# Designing a minibinder for a bacterial TerB family protein

The target is a TerB family tellurite resistance protein from bacteria.

Target sequence: MTMNLSERDKFNYFKNLAVIAIKNIHNLNKELLGYYANKLEISKTELEAISPDELLNYEFQQLDNNNFNLELLCDAVTIVCSKGEGNVDEKQYLACVELAGVLNYNQQTVDKTIENFFEISRKRNQKIINRDINFV

Starting binder: MSANEKKRAKLDKKIEEAAKSDTPEGQKEVARALLQLILVYYDEFSDTKPYDSAKLAIELRKLRRKEFKGNGNGKDADDDQ

Folding the sequences together gives this model.
Amino acid sequence: MTMNLSERDKFNYFKNLAVIAIKNIHNLNKELLGYYANKLEISKTELEAISPDELLNYEFQQLDNNNFNLELLCDAVTIVCSKGEGNVDEKQYLACVELAGVLNYNQQTVDKTIENFFEISRKRNQKIINRDINFV
Amino acid sequence: MSANEKKRAKLDKKIEEAAKSDTPEGQKEVARALLQLILVYYDEFSDTKPYDSAKLAIELRKLRRKEFKGNGNGKDADDDQ
Repeated sequence: MTMNLSERDKFNYFKNLAVIAIKNIHNLNKELLGYYANKLEISKTELEAISPDELLNYEFQQLDNNNFNLELLCDAVTIVCSKGEGNVDEKQYLACVELAGVLNYNQQTVDKTIENFFEISRKRNQKIINRDINFV
Repeated sequence: MSANEKKRAKLDKKIEEAAKSDTPEGQKEVARALLQLILVYYDEFSDTKPYDSAKLAIELRKLRRKEFKGNGNGKDADDDQ
């Protein structure tokens, strides 16, 4: 599904996610950030214009079109959880809670979303393992 | 090793080395290398081949949307003001 975000919302969507990701570079899902930049249709020239200081000093911002707040929260949780193997980095978790607050969600919503991510991840991993076992 | 694999390896190494420093300069180098690494992955993506983590994100969005619709107001918890 293509999200119809304004140019401003595209950049804030991406920067909110990048700020969360950078909180722990050892648990950093770089490929997912590249995927989001591409799917948000941020051009390479526009991406190149983002400075390191802009990212380091970025404060979380609500989107003008807040109909996508839930997707943004889900994407943030995916970034935090996808490399953690069942563990969540404390700095990234606190950043997710802070972003959630900006998006008018509480901590319980973050915790439920994390639980759902790991349920989905476990089911997907079991499905892959079963498929490999059943091949010749 | 492909040119992109070599670029990713160099940038990952830069991030690891810069992250050992707890200085503003080290943090700046991490951010710089991350932005460069995002550009490498940006070129690798097309609409035809999402990574496994992208597929997990899609599934999570669908599940949370269904649960919010089932509850009728999951994202509206603060709307009672």

Every structure and binding effect described here is a computational prediction, not a measurement.

## 1. What does D43E/L56I do to the starting binder?

D43E/L56I scores about level with the starting design, which stays in place. On the binder's second helix, Glu43 keeps the aspartate's salt bridge to target Lys44. On the third, Ile56 touches target Phe117 as leucine does and adds Ile120, Ser121 and Arg124. A few contacts disappear elsewhere, perhaps offsetting that wider reach.

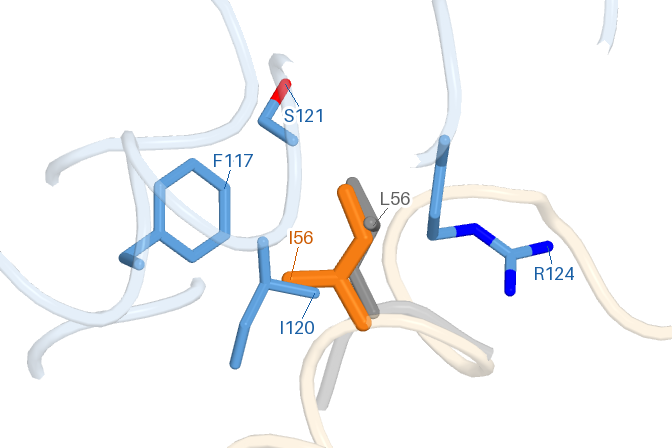
L56I beside target Phe117, Ile120, Ser121 and Arg124, with the old side chain gray, the new one orange and target residues blue. Throughout, dashed lines are the polar contacts of just the one model drawn; a bond that most other predictions lack is treated as absent in the text.

## 2. What happens when I38V/Y42G shrinks two side chains?

The mutant scores much the same as the start and is set aside. Binder Val38 still meets target Phe14 and Leu33, and adds Leu47. Glycine at 42 gives up the tyrosine's packing against target Ala37, Asn38, Lys44 and Leu47, plus its hydrogen bond to the Ile42 backbone. Despite all those contacts, the ring appears dispensable.

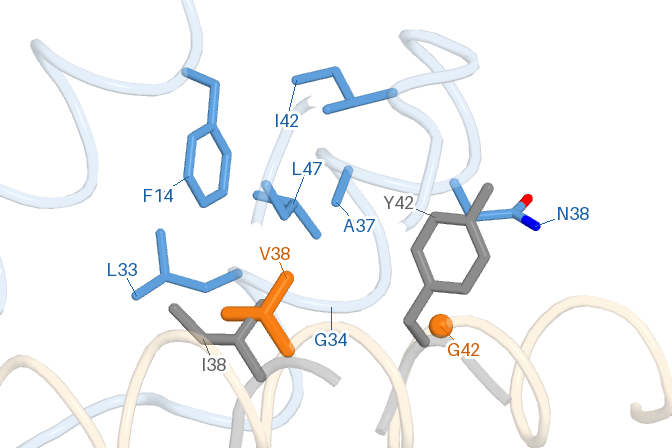
I38V/Y42G with target residues including Phe14, Leu33, Asn38 and Leu47.

## 3. How does L34K/K75R fare?

It scores far below the starting design. Leu34, on the binder's second helix, sits against target Ile22, Leu28 and Leu33, while lysine keeps only Ile22. Arg75, in the binder's tail, gains a hydrogen bond to the backbone of target Asn104. Pushing a charge into a hydrophobic patch is the likelier problem, although neither mutation is tested alone.

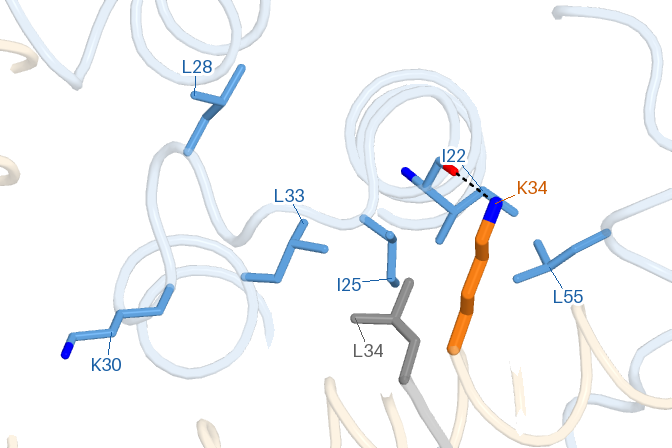
L34K among target residues including Ile22, Leu28 and Leu33.

## 4. Does F45M/K75L make a difference?

The score hardly changes, so the starting design stays. Binder Phe45 lies over target Glu31, Gly34 and Tyr35, and methionine trades the first two for Asn38. Position 75 goes from grazing target Tyr105 to making no lasting contact. A flexible hydrophobic chain seems an adequate substitute for the ring at 45.

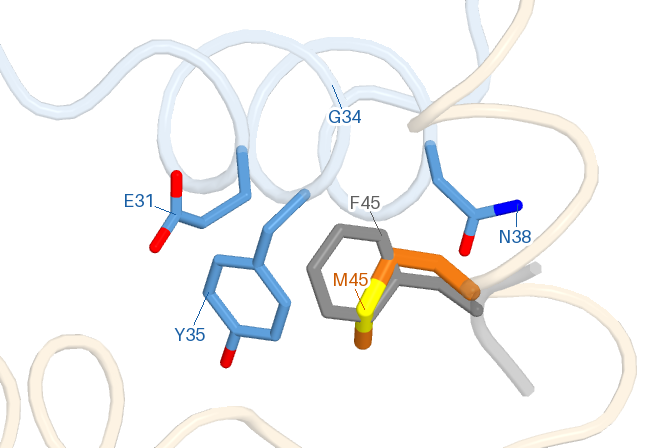
F45M near target Glu31, Gly34, Tyr35 and Asn38.

## 5. Where does Y41N/E59I land?

This mutant lands below the starting design. Binder Tyr41 rests on target Lys30 and Glu31, which the shorter asparagine only brushes. Ile59 keeps the glutamate's contact with target Ile120 and adds Asn116. The binder also shifts, losing contacts with target Asn29 and Tyr35 while gaining others. Reduced packing at 41 may contribute, but the shift makes the cause hard to locate.

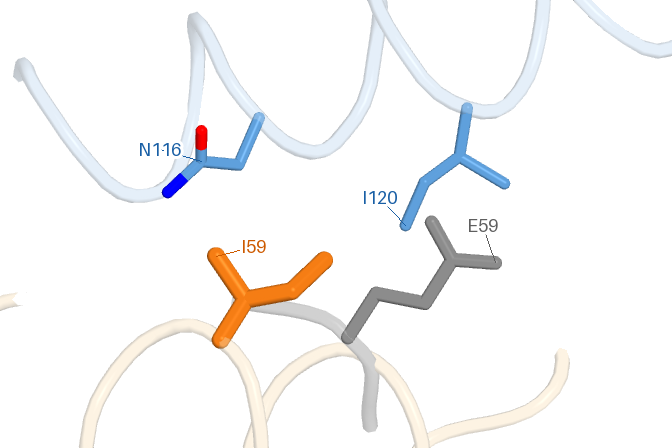
E59I beside target Asn116 and Ile120, with the old binder overlaid on the new pose.

## 6. What comes of D12E/A54N?

D12E/A54N scores below the start. Asp12, on the binder's first helix, forms a salt bridge with target Lys30, whereas glutamate merely touches that residue. Asn54 contacts target Tyr35 as alanine does, but puts a polar group against the ring. Binder Asp52 also loses its salt bridge to target Arg124. Any of these changes could account for the drop.

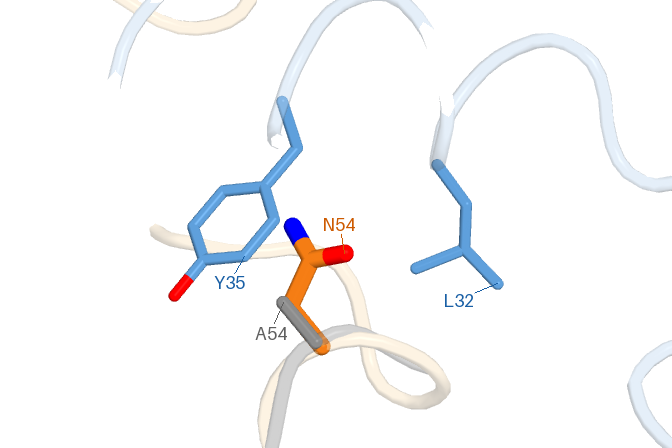
A54N next to target Leu32 and Tyr35.

## 7. How does K55R/R65M compare?

It scores on a par with the starting design and is not kept. Binder position 55 remains positive and close to target Arg124, so any repulsion presumably persists. Met65 keeps the arginine's packing on target Leu70 but loses its salt bridge to Glu71 and hydrogen bond to the Asn67 backbone. Those polar links seem to add little, perhaps because water competes for them.

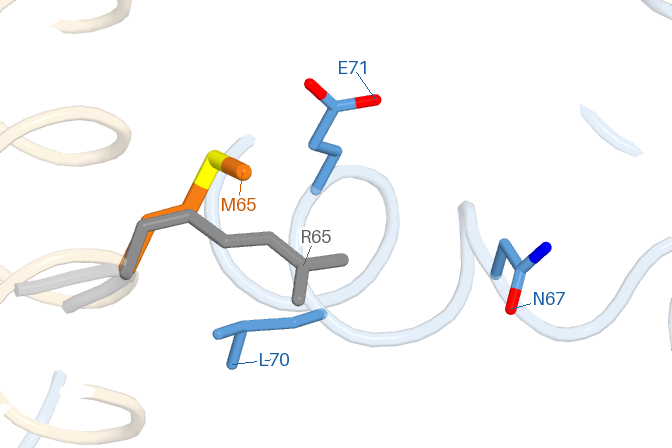
R65M with target Asn67, Leu70 and Glu71.

## 8. What is the effect of Y42N/D43E?

The mutant scores neither above nor below the start, which remains the best design so far. Binder Asn42 retains only Asn38 and Leu47 of the tyrosine's target partners, and Glu43 preserves the salt bridge to target Lys44. As with glycine, losing the ring at 42 has little apparent cost.

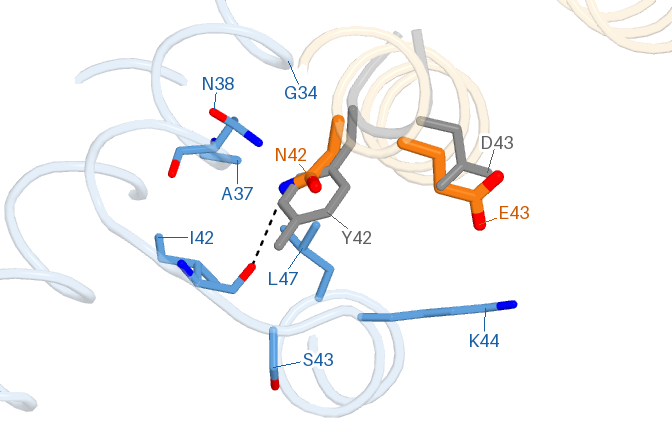
Y42N/D43E near target residues including Asn38, Ile42, Lys44 and Leu47.

## 9. How does the binder respond to D12E/L60K?

Its score falls far below the starting design's. Leu60, on the binder's third helix, nestles among target Cys74, Val77, Thr113, Asn116, Phe117 and Ile120. Lysine abandons them all for a salt bridge with target Glu71, and the binder shifts. Binder Glu12 makes no stable contact. Emptying a largely hydrophobic pocket is probably the main cost, though D12E, shared with mutant 6, may add to it.

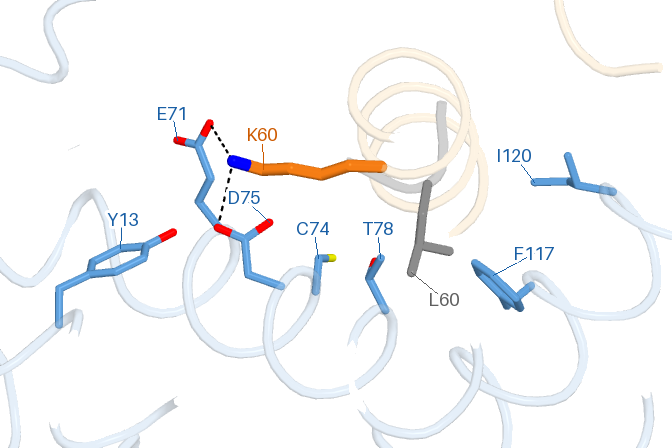
L60K with target residues including Glu71, Cys74, Phe117 and Ile120.

## 10. What does L56Y/R64P change?

This pair scores below the start. Binder Tyr56 extends from target Phe117 to Ile120, Ser121 and Arg124, much as isoleucine does in mutant 1. Binder Arg64 lies along target Leu70, Cys74, Lys112, Thr113 and Asn116, hydrogen bonding to the last two, and proline loses all of this. Proline also tends to disrupt helices, making it the stronger suspect.

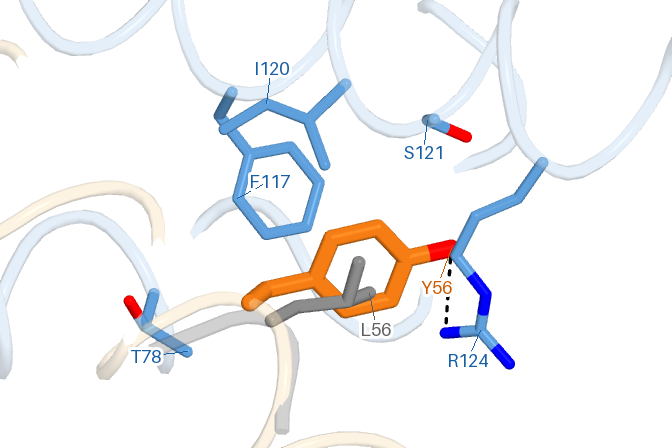
L56Y near target residues including Phe117, Ile120, Ser121 and Arg124.

## 11. Does F45M/I58Y move the score?

It scores about even with the start and is not carried forward. Binder Met45 again settles on target Tyr35 and Asn38. At binder position 58, isoleucine skims target Tyr35 and tyrosine skims Met1, so neither seems to contribute much.

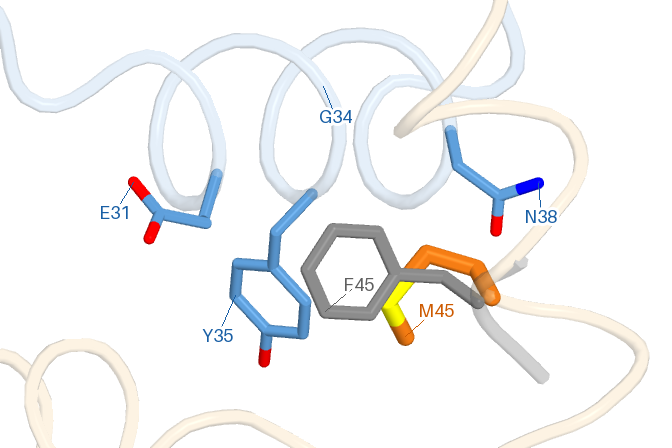
F45M alongside target Glu31, Gly34, Tyr35 and Asn38.

## 12. How does Y42R/D80L turn out?

Y42R/D80L scores above the start and becomes the best design so far. Binder Arg42 keeps the tyrosine's contacts with target Ala37 and Asn38 and its hydrogen bond to the Ile42 backbone. It leaves target Lys44 and Leu47, but adds Gly34 and a backbone hydrogen bond with Asn38.

In the binder's tail, neither Asp80 nor Leu80 holds a contact in this comparison. The added hydrogen bond is a plausible source of the gain, but the pair also makes the binder more positive, and the effects cannot be separated.

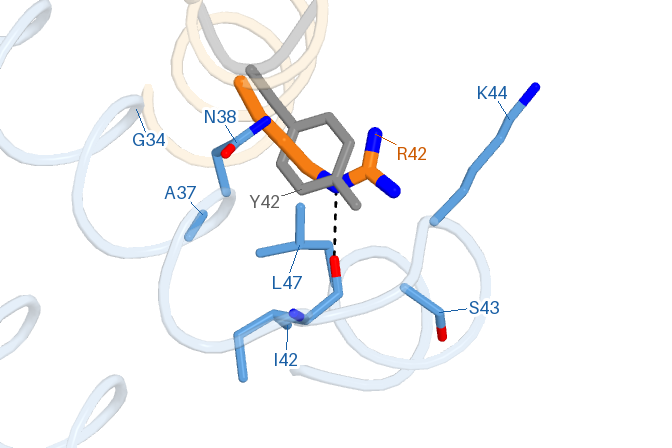
Y42R with target residues including Gly34, Ala37, Asn38 and Ile42.

## 13. What happens when S53A/R64M is added?

The mutant scores above the Y42R/D80L design and takes over as the best design so far, carrying all four mutations. Binder Ala53 gives up the serine's hydrogen bond to target Asn29 but stays against Leu32. Met64 loses the arginine's hydrogen bonds and its contact with target Lys112, while still packing on Leu70, Cys74, Thr113 and Asn116.

Both sites may prefer nonpolar side chains, which are cheaper to bury. Methionine also removes a positive charge near target Lys112 and, unlike proline, suits a helix. Either mutation could be responsible.

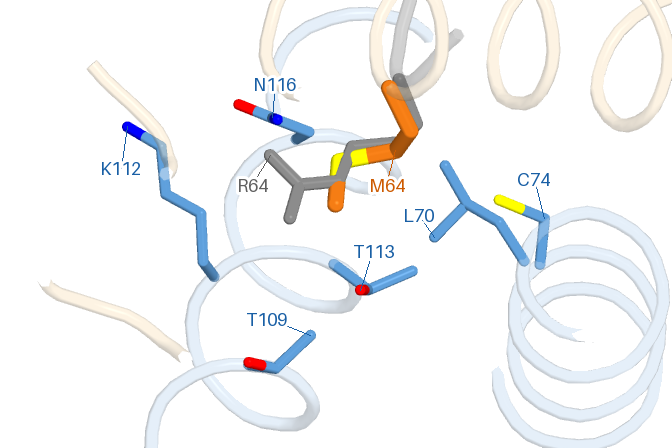
R64M among target residues including Leu70, Cys74, Lys112, Thr113 and Asn116.

## 14. Where does Y41L/A54V stand?

It scores about the same as the best design so far and is set aside. Binder Leu41 holds on to target Lys30 but not Glu31, and Val54 meets target Tyr35 as alanine does. Both sites seem to accept these nonpolar replacements, whereas the mutants with asparagine at either one score lower.

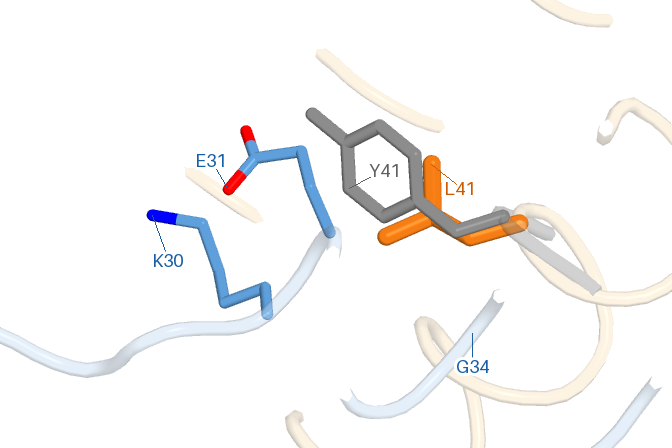
Y41L beside target Lys30, Glu31 and Gly34.

## 15. What is the result of L37N/F45L?

The result is a score far below the best design so far. Binder Asn37 still touches target Lys30, and Leu45 keeps target Tyr35 and Asn38 while adding Gly34. Elsewhere, binder Ile15 and Leu34 lose contact with target Leu28 and Lys30, respectively. These modest changes do not explain so large a fall. Since methionine is tolerated at 45, suspicion leans toward Asn37, which is polar and less helix-friendly than leucine.

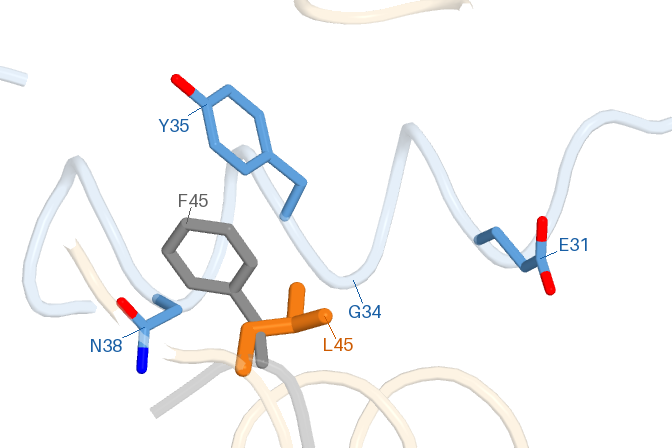
F45L near target Glu31, Gly34, Tyr35 and Asn38.

## 16. How does Y41E/Y51S perform?

This mutant comes in below the best design so far. Binder Glu41 only grazes target Lys30, Glu31 and Gly34, forming no salt bridge with the lysine. Ser51, in the loop before the binder's third helix, loses most of the tyrosine's contact with target Glu31. The results with asparagine, leucine and glutamate suggest that position 41 needs nonpolar bulk, though each comes with a second mutation.

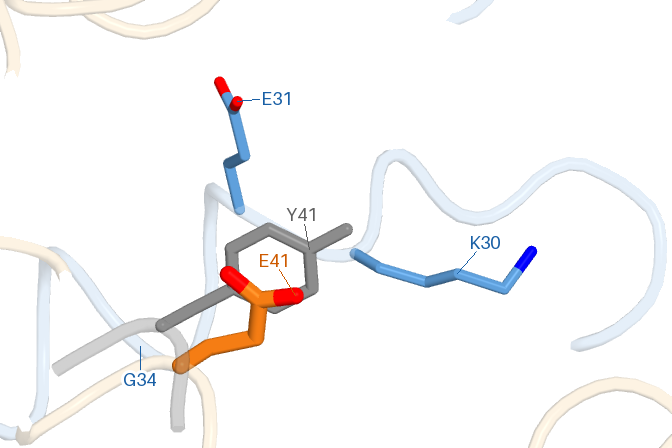
Y41E with target Lys30, Glu31 and Gly34.

## 17. What does A31Q/R42D bring?

A31Q/R42D scores far below the best design so far. Binder Ala31 fits against target Pro52 and Leu56, while the larger glutamine keeps only Leu56. Asp42 loses the arginine's packing and hydrogen bonds, and just brushes target Lys44. Because glycine and asparagine are tolerated at 42, lost contacts there seem an incomplete explanation. Crowding at 31 or the new negative charge may matter more.

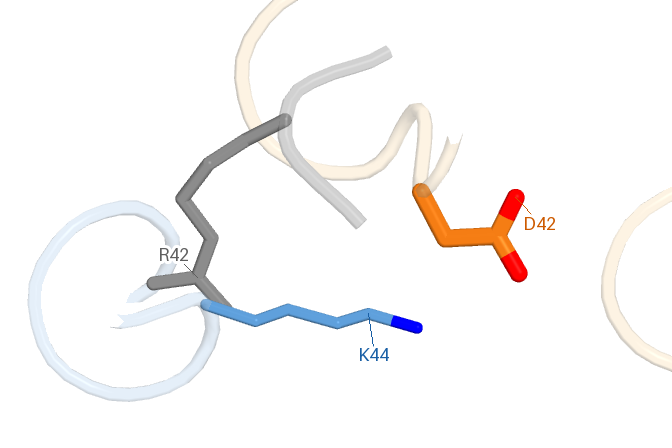
R42D near target Lys44, with the old binder overlaid on the new pose.

## What does this target want from a binder?

The best design overall is mutant 13, which combines Y42R/S53A/R64M/D80L. It scores far above the start, and its interface is predicted with confidence.

Final binder: MSANEKKRAKLDKKIEEAAKSDTPEGQKEVARALLQLILVYRDEFSDTKPYDAAKLAIELRKLMRKEFKGNGNGKDADDLQ

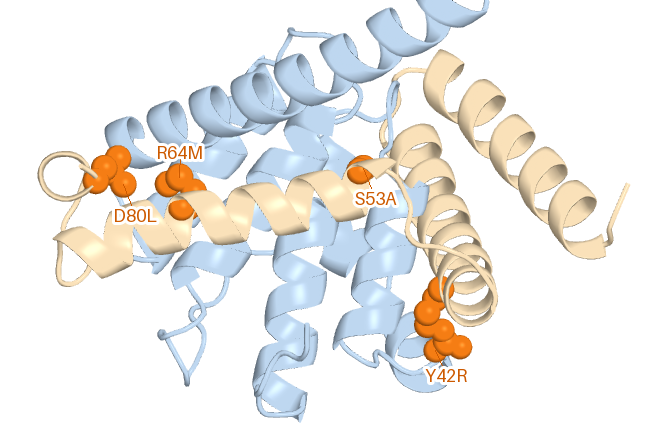
The final complex, with the target pale blue, the binder pale orange and side chains that differ from the start shown as orange spheres.

The predictions favor hydrophobic anchors on two binder helices. On the second helix, Leu34 meets target Ile22, Leu28 and Leu33, supported by binder Leu35, Leu37 and Ile38. On the third, Leu60 sits among target Cys74, Phe117 and Ile120, with binder Met64 nearby on target Leu70 and Cys74.

Around these anchors, they favor small nonpolar residues at binder positions 31, 53 and 54, and tyrosine or leucine at 41. Arginine at 42 can hydrogen bond to the target backbone, and aspartate at 12 pairs with target Lys30. Binder positions 43, 55, 58 and 65 tolerate the substitutions tried, as 45 does methionine.

The predictions argue against lysine at 34 or 60, proline at 64, and asparagine or glutamate at 41. They also cast doubt on glutamine at 31, asparagine at 37 and aspartate at 42. Since every mutation is tested with a partner, these preferences remain inferences, but they suggest protecting nonpolar packing before adding salt bridges or hydrogen bonds.